# An antibody Fv against a DUF2383 domain-containing protein

The target, a DUF2383 domain-containing protein from Roseobacteraceae: MTDPQPVSASDDQLSTLQDLLSRSAETHAWFEEMAEKAEPDFRHVALKFRGLHVEQCDRITAIMTALGGEPDRSGGVRAAVNRTSVSLRSLFEEIDDDMMSAVEDAEAQLLAEFDAALSSLAPSRYRDELEQMKGELVTLLSEEPGDA

The starting Fv: VH: DVQLQESGPSLVKPSQTLSLTCSVTGDSISDGVGSWIRKFPGNRLEYMGYVASSGYTYYNPSLKSRISITRDTSKNQYYLDLNSVTTEDTATYYCANSYSIYWGQGTLVTVSA VL: DIVLTQSPATLSVTPGNSVSLSCRASQSVELALHWYQQKSHESPRLLIKFTKSLNSGIPSRFSGSGSGTDFTLSINSVETEDFGMYFCQQLNHPPFTFGGGTKLEIK

The site is largely helical. Its acidic residues include D19, E104, D105, E113, D115 and E131, while A108, L111, A112, A116, V138 and L141 offer nonpolar surface. Antibody residues are marked HC (heavy chain) or LC (light chain) and numbered sequentially along each chain; unmarked residues belong to the target.

All structures and outcomes here are computed, and none has been measured. Each step mutates the parent sequence, meaning the best design so far.

## The heavy-chain loops and the CDR-L1 and L2 patch

Step 1 makes HC G32->L, HC Y50->V and HC Y102->F. The glycine grazes R23 and Q109, HC Y50 hydrogen-bonds to the D115 backbone, and HC Y102 to D105. Predicted affinity stands about level with the parent's, and the parent stays. Both hydrogen bonds disappear, as does a salt bridge from HC D31 to R23, and the leucine only brushes Q109. These polar links seem dispensable here.

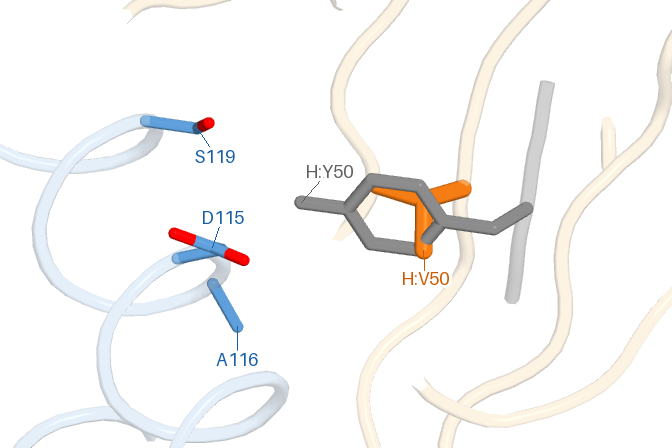
HC Y50->V near D115, A116 and S119, with the old side chain gray, the new one orange and target residues blue. Each close-up shows one of several predicted models, with close polar atoms joined by dashes; some don't hold up in repeat predictions, and the text doesn't count them.

Step 2 makes LC L31->N, replacing a leucine packed against T139 and S142. As I read the prediction, this is a large loss for binding, so it is dropped. The asparagine hydrogen-bonds to S142 but no longer packs on T139. LC F50 loses its backbone bond to S142, and HC D31 its salt bridge. A polar amide probably cannot replace leucine's nonpolar cover, despite their similar size.

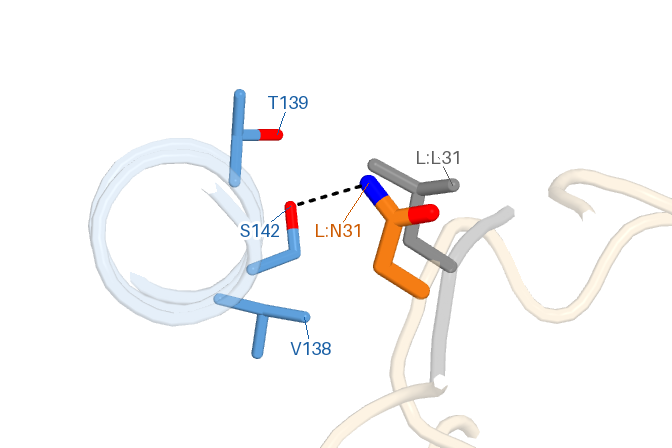
LC L31->N beside V138, T139 and S142.

Step 3 combines HC D31->N, HC I101->A and LC L31->N. The aspartate pairs with R23, the isoleucine rests on A108, and the leucine covers T139 and S142. Against the parent, modelled binding is far weaker, and the set is discarded. No reliable bound arrangement emerges. LC L31->N could account for this alone, so we learn little about its companions.

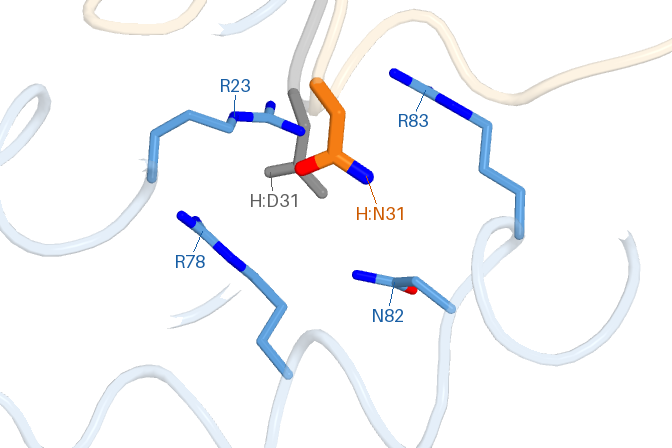
HC D31->N overlaid on the parent's pose, with R23, R78, N82 and R83.

Step 4 tries HC G32->N, HC I101->K and LC F50->I. The glycine skims R23 and Q109, the isoleucine touches A108, and the phenylalanine lies across L111, V138, L141 and S142. Predicted affinity is badly compromised, and the parent remains. The model cannot place this variant with confidence. Removing a ring from a hydrophobic patch and putting a charge beside A108 are both plausible causes.

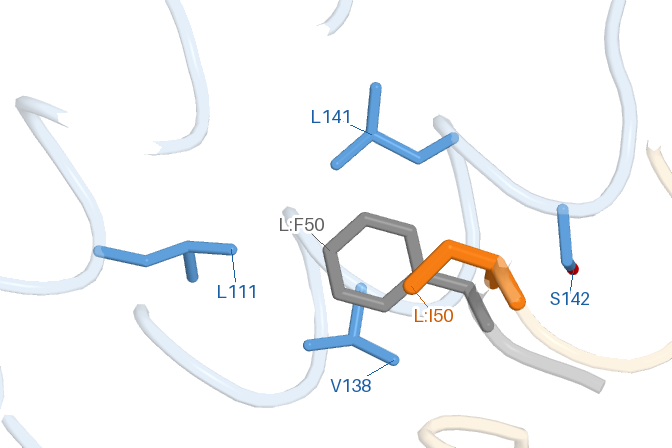
LC F50->I with L111, V138, L141 and S142.

Step 5 makes HC G32->R alone, where glycine has only glancing contact with R23 and Q109. The variant shows improved predicted binding and becomes the parent. Arginine packs against Q109 and hydrogen-bonds to it, while HC Y50 gains packing on A116. Its long reach and polar tip apparently outweigh the nearby positive charges of R23 and R83.

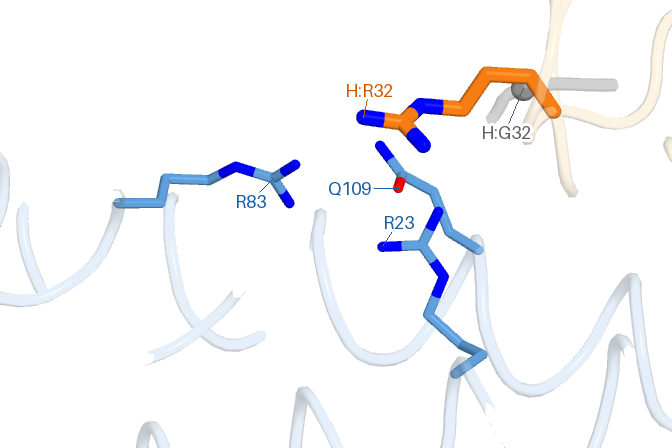
HC G32->R among R23, R83 and Q109.

## CDR-L3, CDR-H2 and the edges of the site

Step 6 brings LC F50->V, LC N92->W and LC P94->T. The phenylalanine covers the patch around L111 and V138, the asparagine's backbone bonds to K134, and the proline grazes S119. Computed affinity falls far below the parent's, so none is kept. There is no trustworthy pose to inspect. Losing the LC F50 ring is again a suspect, though the bulky tryptophan could also be responsible.

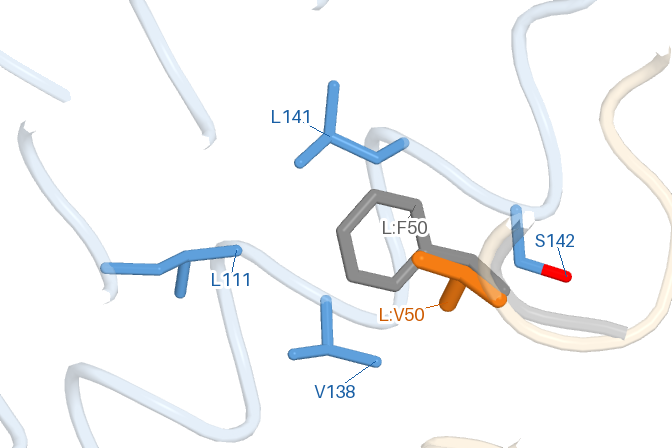
LC F50->V overlaid on the parent's pose, with L111, V138, L141 and S142.

Step 7 makes HC D27->L, HC Y56->T and HC S98->V. The aspartate has no lasting contact, and the serine now only skims A108, Q109 and A112. The tyrosine packs on T16, S119 and S120 and bonds to the S119 backbone. I read this as a predicted loss for binding, and the parent stands. Valine gains packing on A112 and leucine stays out of contact, while threonine scarcely reaches T16. The lost tyrosine contacts may contribute, but that mutation is not isolated.

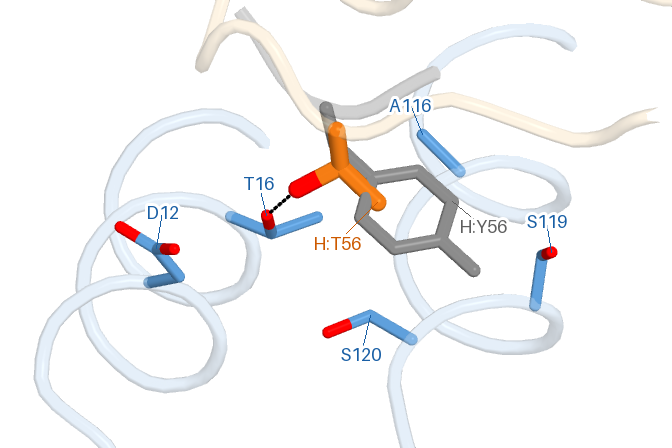
HC Y56->T with D12, T16, A116, S119 and S120.

Step 8 combines HC V33->D, LC S53->R and LC N92->F. The valine packs on A112, the serine hydrogen-bonds to E104, and the asparagine holds K134 through its backbone. Modelled binding is stronger than the parent's, and all three carry forward.

HC D33 still rests on A112. LC R53 forms a salt bridge with E104, packs on M100 and bonds to the backbones of L141 and E144. LC F92 keeps the K134 bond and lays its ring over E131, K134 and G135. Meanwhile, HC R32 trades its Q109 hydrogen bond for a salt bridge with D105. Better charge pairing and broader packing probably help, though the credit cannot be divided.

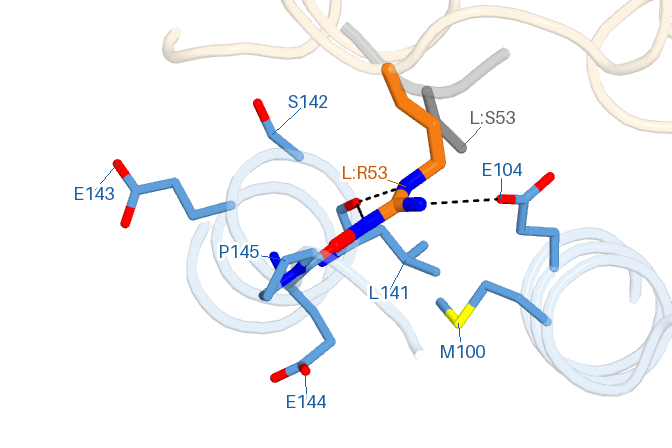
LC S53->R with M100, E104 and the stretch from L141 to P145.

Step 9 tries HC S30->K, HC Y56->T and LC S56->N. HC S30 makes no stable contact, HC Y56 spans T16, A116, S119 and S120, and LC S56 brushes D98 and S101. Predicted affinity is essentially unaltered, so the parent stays. Lysine finds no partner, threonine packs only on A116, and asparagine hydrogen-bonds to D98 and S101. Those bonds may offset the missing ring, or the tyrosine may matter less than step 7 suggests.

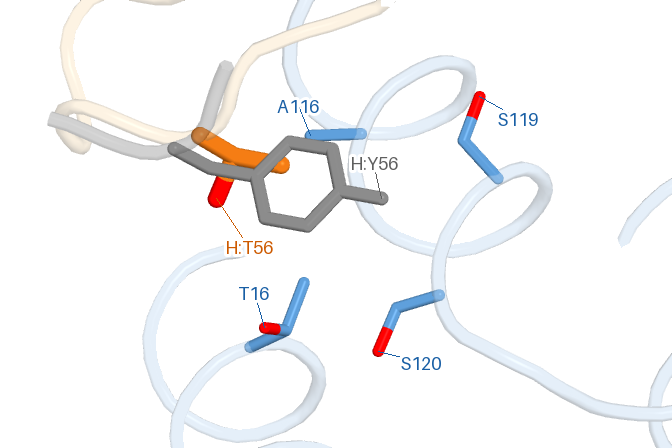
HC Y56->T with T16, A116, S119 and S120.

Step 10 makes LC E30->D, shortening a side chain that just reaches G135. The variant shows about the same predicted binding and is not adopted. Aspartate only grazes G135 and T139, as fits a rim position where neither acid has a real partner.

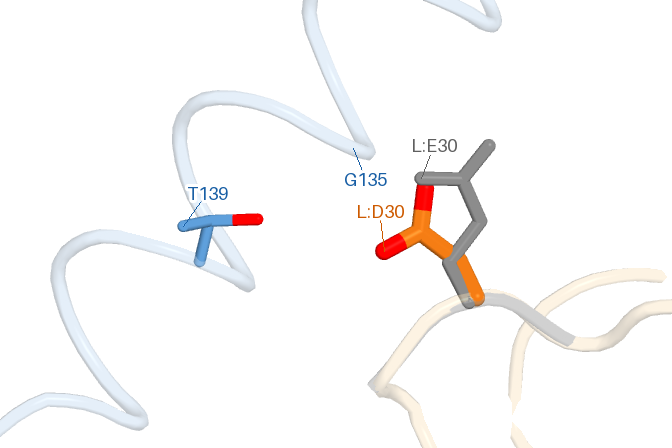
LC E30->D near G135 and T139.

Step 11 makes HC S54->R, LC F50->N and LC F92->H. The serine hydrogen-bonds to D19, LC F50 covers its hydrophobic patch, and LC F92 lies over E131, K134 and G135. Expected affinity stands far below the parent's, and the set is dropped. The model finds no convincing placement. Making both aromatic contacts more polar plausibly costs packing, while the arginine's effect is unknown.

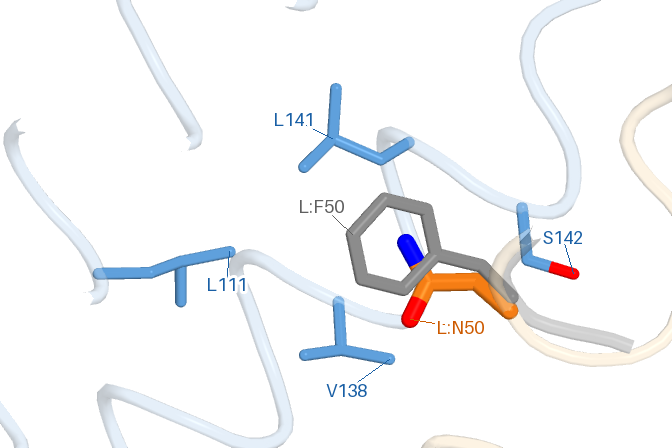
LC F50->N overlaid on the parent's pose, with L111, V138, L141 and S142.

## Around E131 and the helix carrying D115

Step 12 combines HC A52->T, LC H93->Y and LC P94->S. The alanine grazes A116, the histidine hydrogen-bonds to E131, and the proline brushes S119. To my eye the prediction is a gain for binding, and this becomes the parent. Tyrosine both bonds to E131 and packs against it. Threonine lightly touches A112, E113 and A116, and serine makes no steady contact. Nearby, HC S54 switches its hydrogen bond from D19 to E113, and the HC D33 backbone bonds to Q109. Either the added packing or this heavy-chain adjustment could explain the gain.

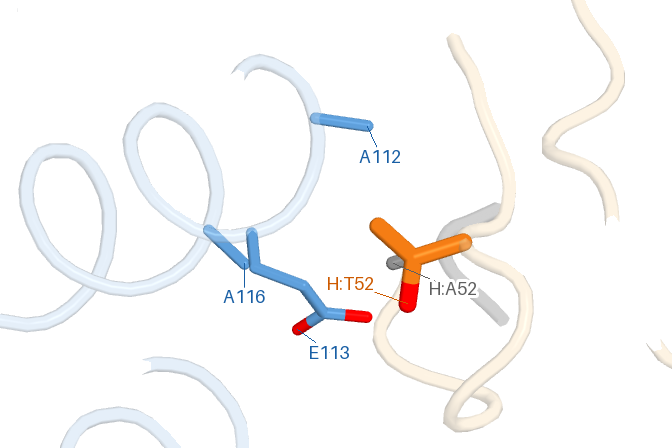
HC A52->T beside A112, E113 and A116.

Step 13 tries HC Y50->F, LC R53->H and LC Y93->I. HC Y50 bonds to the D115 and A116 backbones, LC R53 links E104 with L141 and E144, and LC Y93 holds E131. Relative to the parent, predicted binding is far weaker, so the parent is retained. No dependable pose results. Each mutation removes hydrogen-bonding ability or reach, but HC Y50 was replaceable in step 1, which points tentatively to the light chain.

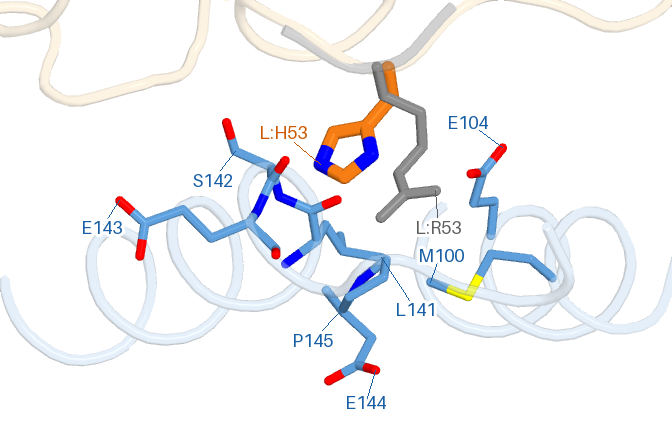
LC R53->H overlaid on the parent's pose, with M100, E104 and L141 through P145.

Step 14 makes HC D31->N, HC R32->G and LC F96->H. The aspartate now barely meets R23 and Q109, the arginine pairs with D105, and the phenylalanine packs on D115. Computed affinity is about unaltered, and the parent stays. The salt bridge goes, but HC Y102 takes up D105, LC H96 hydrogen-bonds to D115, and the HC N31 backbone bonds to R23. These contacts may compensate for the arginine that helped in step 5.

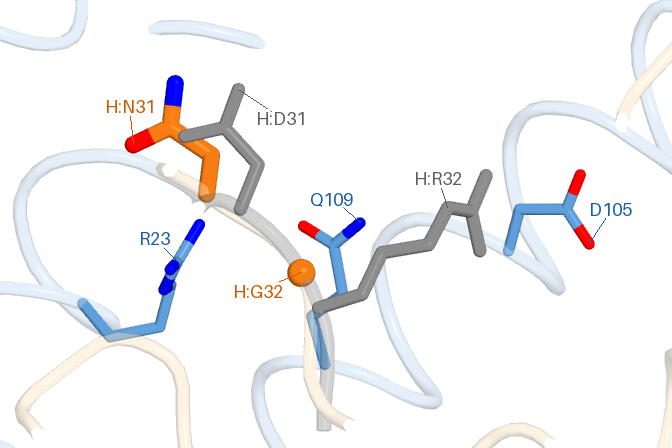
HC D31->N and HC R32->G with R23, D105 and Q109.

## The resulting interface

The best design overall comes from step 12: VH: DVQLQESGPSLVKPSQTLSLTCSVTGDSISDRDGSWIRKFPGNRLEYMGYVTSSGYTYYNPSLKSRISITRDTSKNQYYLDLNSVTTEDTATYYCANSYSIYWGQGTLVTVSA VL: DIVLTQSPATLSVTPGNSVSLSCRASQSVELALHWYQQKSHESPRLLIKFTKRLNSGIPSRFSGSGSGTDFTLSINSVETEDFGMYFCQQLFYSPFTFGGGTKLEIK

It carries HC G32->R, V33->D and A52->T, together with LC S53->R, N92->F, H93->Y and P94->S. Its modelled interface is confident, and its predicted binding is far better than the starting design's.

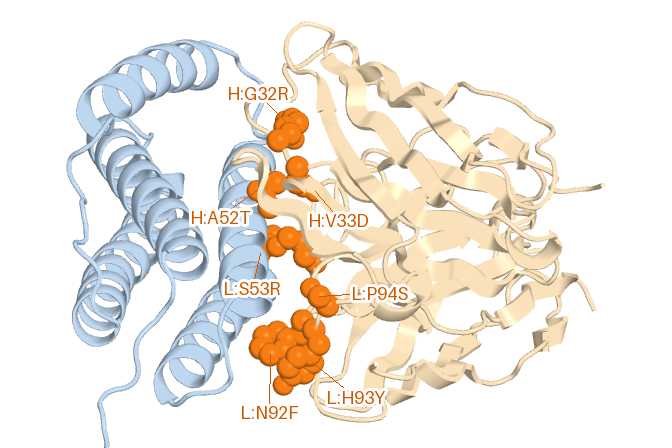
The whole final complex, with the target pale blue, the Fv pale orange and side chains that differ from the start as orange spheres.

The predictions favor nonpolar cover from L111 across to V138 through S142, supplied by leucine at LC 31 and an aromatic ring at LC 50. The leucine has the cleanest evidence, since the ring is only ever replaced alongside other mutations. They also favor arginines at LC 53 for E104 and at HC 32 for Q109 or D105, although the latter can be traded away. Around E131 and K134, they favor phenylalanine at LC 92 and a hydrogen-bonding ring such as tyrosine at LC 93.

In the heavy chain, HC Y99 spans L111, D115 and K134 but is never varied, while HC Y50 and HC Y56 look more negotiable. Rim positions such as LC 30 show little promise. The predictions argue against making LC 31 polar, removing the LC 50 ring, or stripping the E104 and E131 contacts together.